Scientist: The target is LUD domain-containing protein, from Terrabacteria group.
Target sequence: MTHKQAAFAATAKSIIKNLEKRGMEGYFFENSASCVDAVLSSIPENSSISWGGSETIKESGLMDKISQGSYQLIDRFSASSPEESRELYAKSVLSDYYLMSSNAITLGGELVNIDGSGNRVACLIHGPRNVIILAGMNKIVTDVGTGIERVRNFAAPPNAHRLNRQTPCLANGSCGDCLSPDCMCNHIVITRRSGIQGRIKVYFIAEELGY
Starting binder sequence: SEDFYEELAEKMAEAESIDEALDAVKEATAEEAEEEGESPSEYQVIVLYMVKIYLEEQGSSDEEIAERLAEVSVALGGGDPESARRVAEIIVSS

Computed backbone of the complex, before any changes:
Amino acid sequence: MTHKQAAFAATAKSIIKNLEKRGMEGYFFENSASCVDAVLSSIPENSSISWGGSETIKESGLMDKISQGSYQLIDRFSASSPEESRELYAKSVLSDYYLMSSNAITLGGELVNIDGSGNRVACLIHGPRNVIILAGMNKIVTDVGTGIERVRNFAAPPNAHRLNRQTPCLANGSCGDCLSPDCMCNHIVITRRSGIQGRIKVYFIAEELGY
Amino acid sequence: SEDFYEELAEKMAEAESIDEALDAVKEATAEEAEEEGESPSEYQVIVLYMVKIYLEEQGSSDEEIAERLAEVSVALGGGDPESARRVAEIIVSS
């Protein structure tokens, strides 16, 4: 275990205590493979599963594993029309499990998320019976203010590039707090606690994942 | 870089005093942030926990650890001293 990983393990252990005080669950794994195995073991066969767009979820290998399992997959990204997209979103809201990442997680156990369309943060807020969050070492911040700054400066520009958006943050490599029509930062959501005990489950992975 | 954190641990282990170790942490982190084109705050959480572990190994009391973490936090762009102290106390109480 590297010194970075040891410090992260101590950090995750501390945050898990704070998540629990806020009505969430927290878990720590040294690598993606062991984390994915634990997540899959927690999901009953034939459960309905939907997910948000996330490089963290993809890089962990979780998407590959759920696609091979005995689950009812609600693939919102397969929609061929705006109407089908709406219908798949409605099904996602009713899913048993919703898989996502968090843009930032504070030492105090708050979640910070910025979203464009709002589909992902809506499912985080309410609908799916369980929300599973994977978080790498690069997602932890000291507080909410730093979390918002991190998302605006490090996560938003790569997402604009990935989605071929023409935004000032893509051009500059940092957030200028723009009001461009192409801006992807429409919703800033701070989750202070879960009103449904254990609905939100955070899995920390001692790896760099996503952005 | 991943090498940065291992180098940081070596600098702390080789230091002759706590003050020397923490100065090395501040300087190395600022240099790394500049080289990578990042804010020093990107390194705060992991570096602060590394410093906590180091201070525990040195036998520092919880109050001394909180004081030192707040000092390092300010140096890494952690804002005003009061905010840095709150962060330090969260870390110590963990």
Every gain, loss or lack of change discussed here is a computed estimate, as are the structures; none of it is measured.

Scientist: The first mutant is A9E, on helix 1 of the binder. How does it fare?

Colleague: It is predicted to improve binding, so E9 is carried forward. A9 only lies against the target's H3. E9 touches T2 and H3, and its side chain hydrogen-bonds to the backbone of H3. The likely reason is that a polar, charged side chain can make a hydrogen bond that alanine's cannot. Nearby, the binder's M50 gains K4, while I53 and E57 both gain H3.

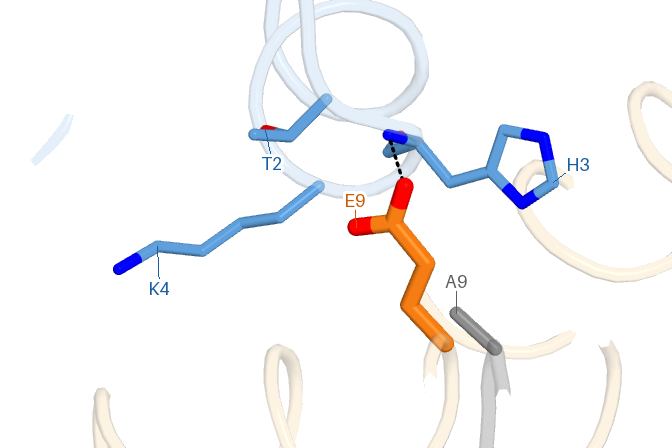
Close-up of A9E, with the old side chain gray, the new one orange and the target's T2, H3 and K4 blue. Here and below, any dashes link polar atoms that lie close in one sampled model; a bond that most other predictions lack is treated as absent in the text.

Scientist: Next is Y49K, on helix 3. What happens when that tyrosine becomes lysine?

Colleague: It ranks far lower than the running best, so Y49 stays. The tyrosine covers the target's A7, A10 and T11 and hydrogen-bonds to S14. The model cannot place K49 reliably at all. Presumably a charged side chain is a poor replacement for an aromatic ring beside two alanines.

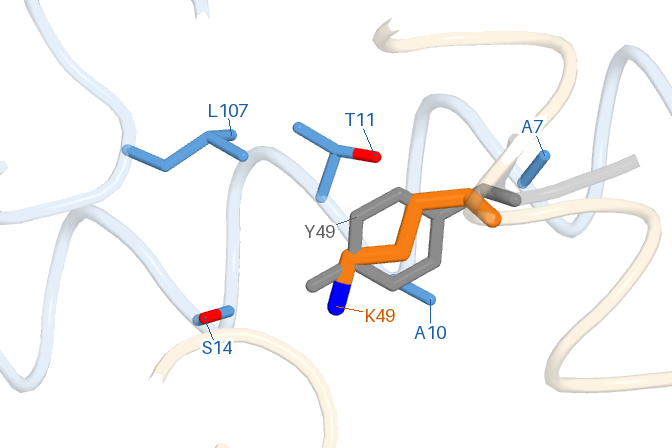
Close-up of Y49K with the target's A7, A10, T11, S14 and L107.

Scientist: Then a double mutant, S41H/E57Q, with both edits on helix 3. Does the pair help?

Colleague: No, it is expected to hurt, and neither edit is kept. H41 does gain ground: S41 only grazes the target's T146, whereas the histidine reaches T146, E149, R150 and F154 and hydrogen-bonds to E149. At the other site, E57 touches H3 and hydrogen-bonds to it, and Q57 loses both. The binder's E42 also lets go of R150. Losing the charge at 57 may weaken the hold on H3, but the edits come together, so the blame can't be assigned.

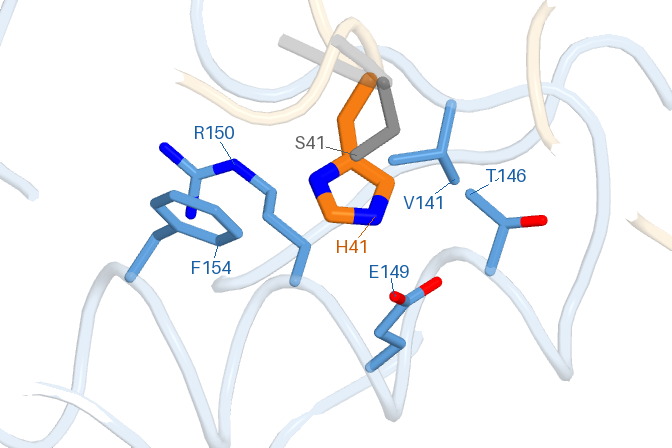
Close-up of S41H with the target's V141, T146, E149, R150 and F154.

Scientist: Position 49 again, this time as Y49F/K52R. What do the predictions say?

Colleague: This mutant is expected to be a stronger binder, and F49 and R52 both join the running best. F49 keeps the tyrosine's contacts with the target's A7, A10 and T11 but gives up the hydrogen bond to S14, which the binder's S94 now makes instead. R52 merely brushes A10, where K52 has no lasting contact. It seems the aromatic ring matters more here than the hydroxyl, though the two edits are not tested apart.

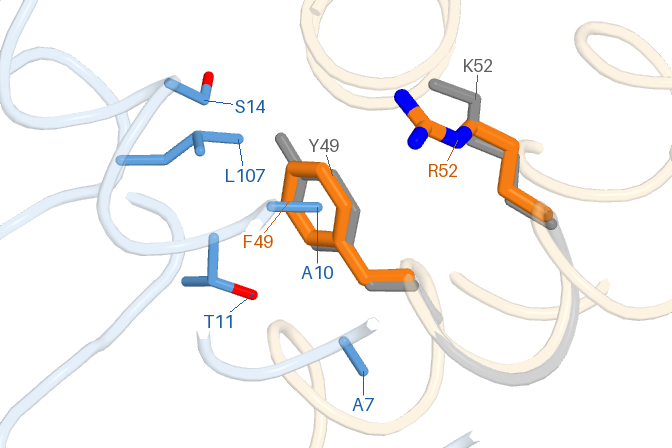
Close-up of Y49F and K52R with the target's A7, A10, T11, S14 and L107.

Scientist: What about E2R/I46L/F49Y, which edits helix 1 once and helix 3 twice?

Colleague: Binding is predicted to be badly impaired, and all three edits are dropped. E2 forms a salt bridge with the target's K4, and R2 only grazes that lysine, as expected when two positive charges meet. L46 keeps F8 and T11 and adds M137, so its contacts look no poorer. Y49 regains its hydrogen bond to S14, while S94 loses its own. Which edit does the most damage is not known.

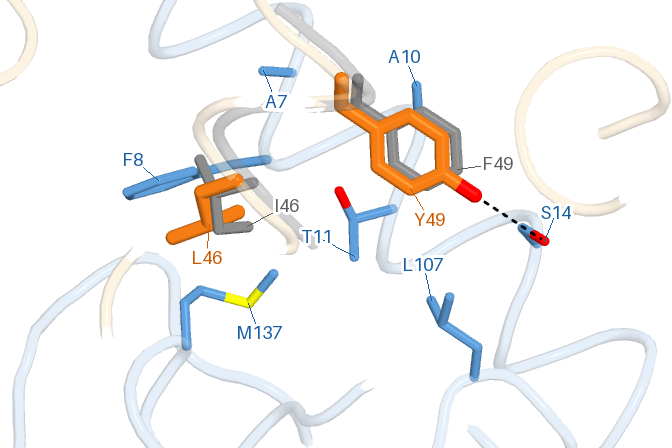
Close-up of F49Y and I46L with the target's A7, F8, A10, T11, S14, L107 and M137.

Scientist: Another triple mutant is E6D/A13N/S41K, with two edits on helix 1 and one on helix 3. Where does it land?

Colleague: Above the running best: it ranks higher, and D6, N13 and K41 are all carried forward. The clearest change is at 41, where serine only grazes the target's T146, while lysine settles against T146 and forms a salt bridge with E149. Opposite charges make that pairing a plausible source of the gain. D6 and N13 make only slight contact, with K4 and H3 respectively, but their share can't be ruled out.

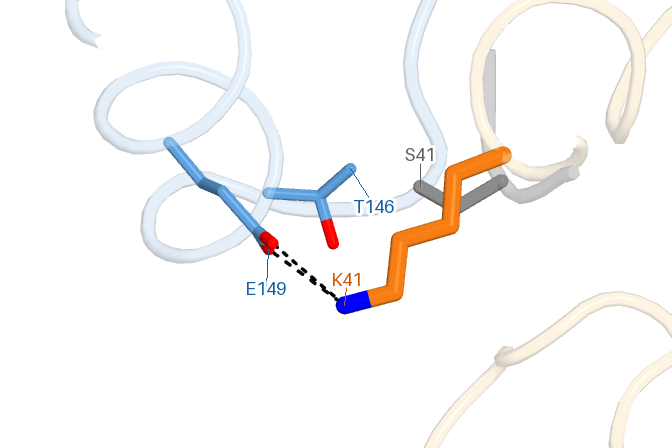
Close-up of S41K with the target's T146 and E149.

Scientist: R52E/I53P changes two neighbors on helix 3. Is that tolerated?

Colleague: It is not; the mutant is expected to be a much weaker binder, and R52 and I53 stay. I53 sits against the target's H3, A6 and A7, and P53 holds none of them. E52 loses R52's faint touch on A10. Farther off, E9's hydrogen bond to the backbone of H3 and E42's salt bridge with R150 disappear. Proline generally disrupts helices, which could explain such widespread losses, though R52E is present too.

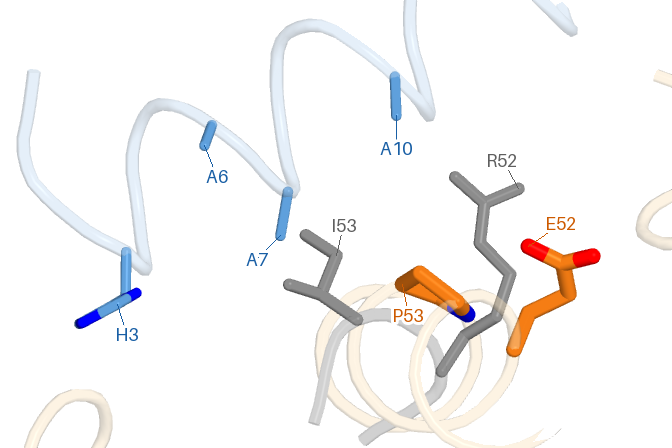
Close-up of I53P and R52E with the target's H3, A6, A7 and A10.

Scientist: And E42Y/F49M/I53T, all three on helix 3?

Colleague: That one ranks far lower, and the running best is unchanged. Y42 touches the target's T146, E149 and R150 but gives up E42's salt bridge with R150. M49 keeps A10 and T11 and loses A7. T53 has no lasting contact, where I53 covers H3, A6 and A7. A smaller, more polar side chain at 53 probably suits those alanines less well, but the result belongs to all three edits.

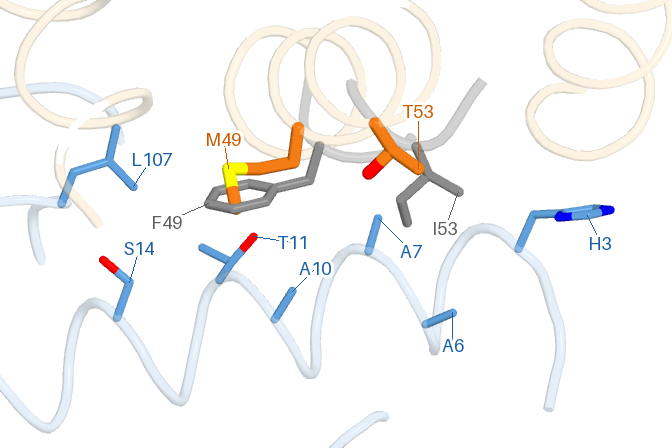
Close-up of F49M and I53T with the target's H3, A6, A7, A10, T11, S14 and L107.

Scientist: Now that position 49 is phenylalanine, what does F49K do on its own?

Colleague: It is predicted to impair binding severely, so F49 remains. The lysine holds on to the target's A7 but loses A10 and T11. Helix 1 partly compensates, with Y5 reaching E208 and E9 reaching T2 and the backbone of K4, yet Q44 loses T142 and I91 loses L107. As with Y49K, a positive charge appears ill suited to this largely nonpolar spot.

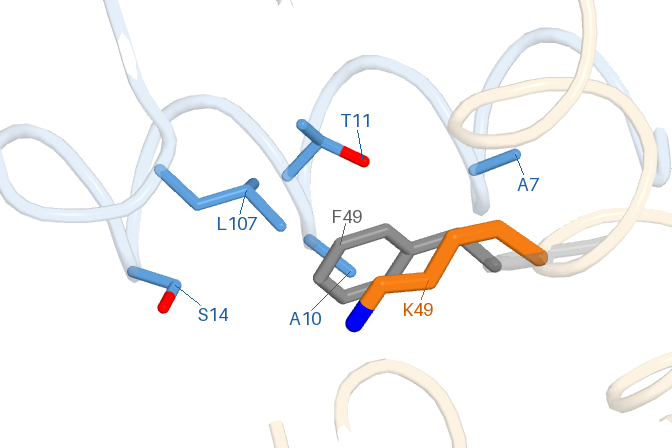
Close-up of F49K with the target's A7, A10, T11, S14 and L107.

Scientist: Would a negative charge do any differently there? The mutant is F49D.

Colleague: It fares no better, ranking far below the running best, and is not kept. F49 lies over the target's A7, A10 and T11, while the model gives D49 no dependable position. Aspartate is small and charged, so it likely can't replace the ring's nonpolar contact.

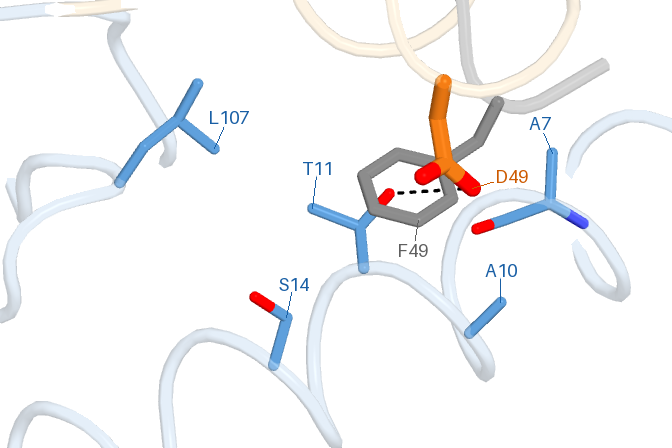
Close-up of F49D with the target's A7, A10, T11, S14 and L107.

Scientist: Then E42F/I46M/F49I, again all on helix 3. Does it rank higher or lower?

Colleague: Lower, and by a wide margin, so none of the three is adopted. F42 touches the target's T146, E149 and R150 without E42's salt bridge to R150. M46 keeps F8 and T11 and adds A7 and M137. I49 keeps A7 and T11 but loses A10, perhaps because isoleucine lacks the broad aromatic ring. Elsewhere Q44 loses T142 and I91 loses L107. The edits can't be separated.

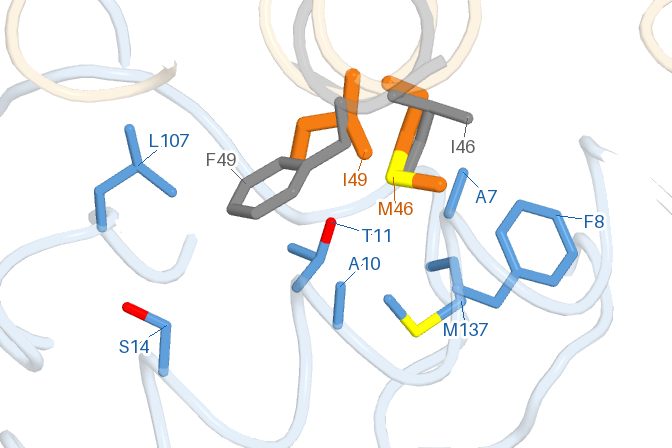
Close-up of I46M and F49I with the target's A7, F8, A10, T11, S14, L107 and M137.

Scientist: How about Y5Q/E42W/V87M, spread over helices 1, 3 and 5?

Colleague: This mutant is expected to hurt binding greatly, and it goes no further. Q5 keeps the target's K4 but loses F8, as might be expected when an aromatic ring is swapped for a polar chain. W42 touches N138, R150 and E208, yet the salt bridge with R150 is gone. M87 stays on T142, just as V87 does. No single edit can be held responsible.

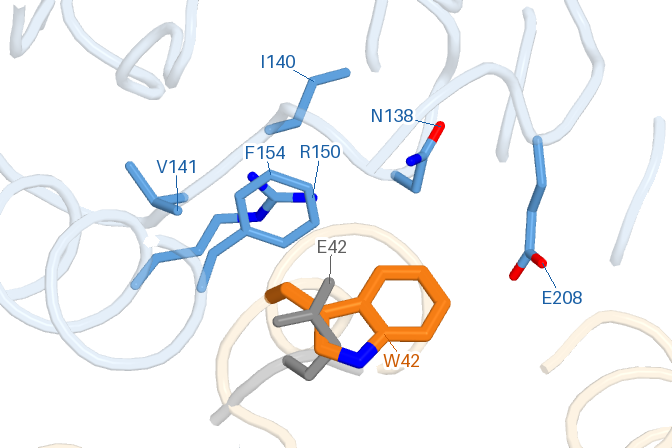
Close-up of E42W with the target's N138, I140, V141, R150, F154 and E208.

Scientist: E9Q is a single edit at a position already changed once. What does it do?

Colleague: It is predicted to impair binding, though less drastically than the mutant before it, and E9 stays. Q9 still touches the target's H3 but loses the hydrogen bond to that residue's backbone, and M50 and I53 lose their contacts with H3 as well. Glutamine is nearly the same size as glutamate, so the missing negative charge is the likely cause.

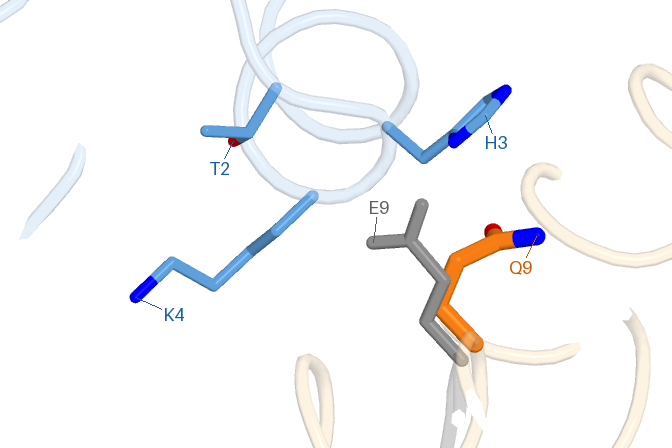
Close-up of E9Q with the target's T2, H3 and K4.

Scientist: E2R/F49M pairs a helix 1 edit with one on helix 3. What is the outcome?

Colleague: A far weaker binder is expected, and the running best stands. M49 touches the same A7, A10 and T11 of the target as F49 does, so its contacts don't explain the drop. R2 loses E2's light touch on K4 and E208; like charges may keep it from K4. Y5 also loses F8, and E9 loses its hydrogen bond to the backbone of H3.

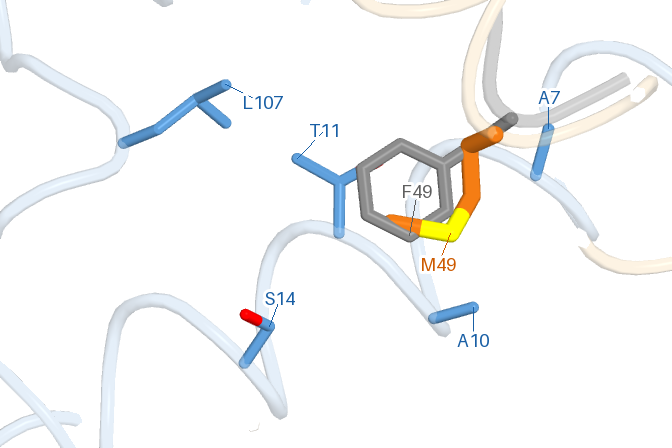
Close-up of F49M with the target's A7, A10, T11, S14 and L107.

Scientist: V45T/E57I/S94V touches helix 3 twice and the final loop once. Does it hold up?

Colleague: It doesn't; it ranks far lower, and all three edits are left out. V45 lies against the target's I140, V141 and T142, E57 touches and hydrogen-bonds to H3, and S94 does the same with S14. None of the replacements is placed reliably. Isoleucine and valine side chains can't hydrogen-bond, and threonine is more polar than valine, so each edit could plausibly cost something.

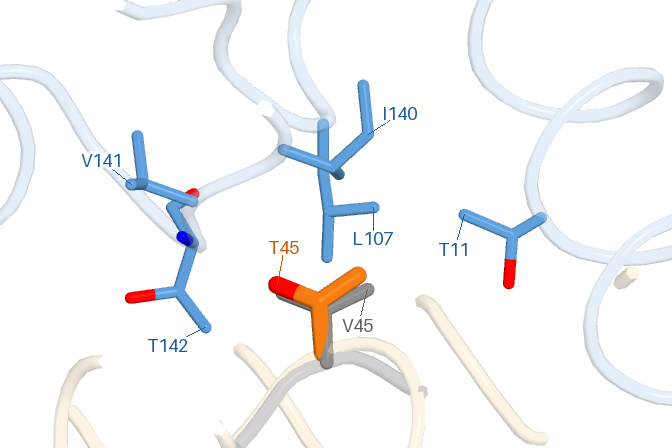
Close-up of V45T with the target's T11, L107, I140, V141 and T142.

Scientist: M12L/I90R edits helix 1 and helix 5. How does this mutant compare?

Colleague: It is expected to help, and L12 and R90 enter the running best. L12 rests on the target's H3, where M12 has no lasting contact. R90 lies along L107, where I90 only skims S14; arginine's longer chain may help it reach. E2 gains E207, and E9 gains T2 and a hydrogen bond to the backbone of K4, while S94 loses its hydrogen bond to S14. Credit is shared between the two edits.

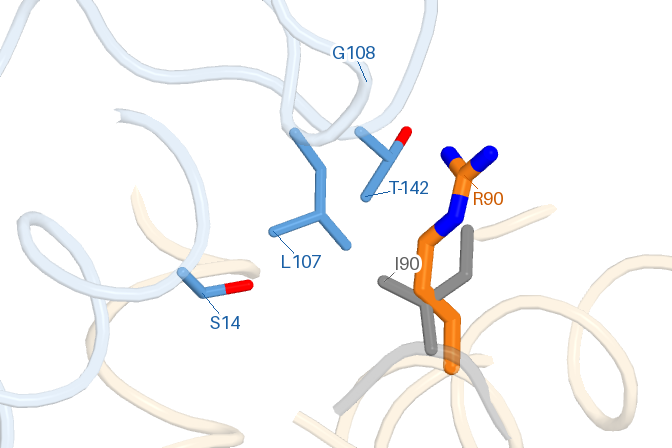
Close-up of I90R with the target's S14, L107, G108 and T142.

Scientist: And F49P, alone on helix 3?

Colleague: It is predicted to impair binding heavily, so F49 stays. The phenylalanine covers the target's A7, A10, T11 and L107, and P49 keeps only A7. E2 and E38 lose contacts too. Proline is smaller, not aromatic and generally unfavorable within a helix, any of which could contribute.

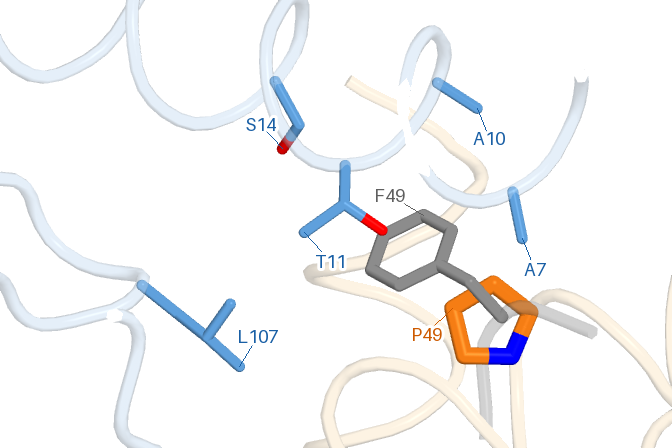
Close-up of F49P with the target's A7, A10, T11, S14 and L107.

Scientist: So which design comes out on top?

Colleague: The M12L/I90R mutant, which also carries A9E, Y49F, K52R, E6D, A13N and S41K. It is predicted to bind far better than the starting design.
Best binder sequence: SEDFYDELEEKLNEAESIDEALDAVKEATAEEAEEEGESPKEYQVIVLFMVRIYLEEQGSSDEEIAERLAEVSVALGGGDPESARRVAERIVSS

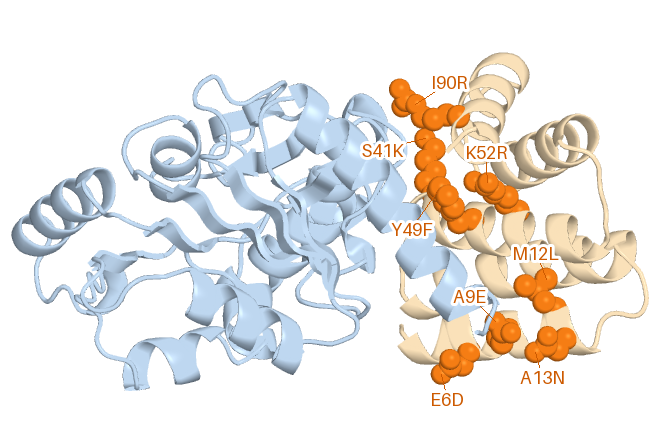
The whole final complex, with the target pale blue, the binder pale orange and the side chains that differ from the start as orange spheres.

Scientist: What does this target want from a binder, then?

Colleague: The predictions favor a nonpolar stripe along helix 3. V45 covers the target's I140, V141 and T142; I46 covers F8, T11 and M137; F49 covers A7, A10, T11 and L107; and I53 covers H3, A6 and A7. Position 49 is the best tested. Lysine, aspartate and proline each rank far lower there as single edits, while methionine, isoleucine and a return to tyrosine do so only alongside other edits. Phenylalanine is the favored choice, though it arrives with K52R.

Around that stripe, charges should match. K41 pairs with the target's E149, E42 with R150 and D6 with K4. Tyrosine, phenylalanine and tryptophan at 42 all lose the salt bridge and all rank far lower, but always in company. Arginine at 2, near K4, is likewise disfavored only in combinations. At 9, single edits support glutamate over both alanine and glutamine, beside H3.

On helix 5, R90 and I91 rest on L107, with R90's benefit not separated from L12's. The predictions also advise against proline or threonine at 53 and against replacing E57, which holds H3, though those edits are never tested alone.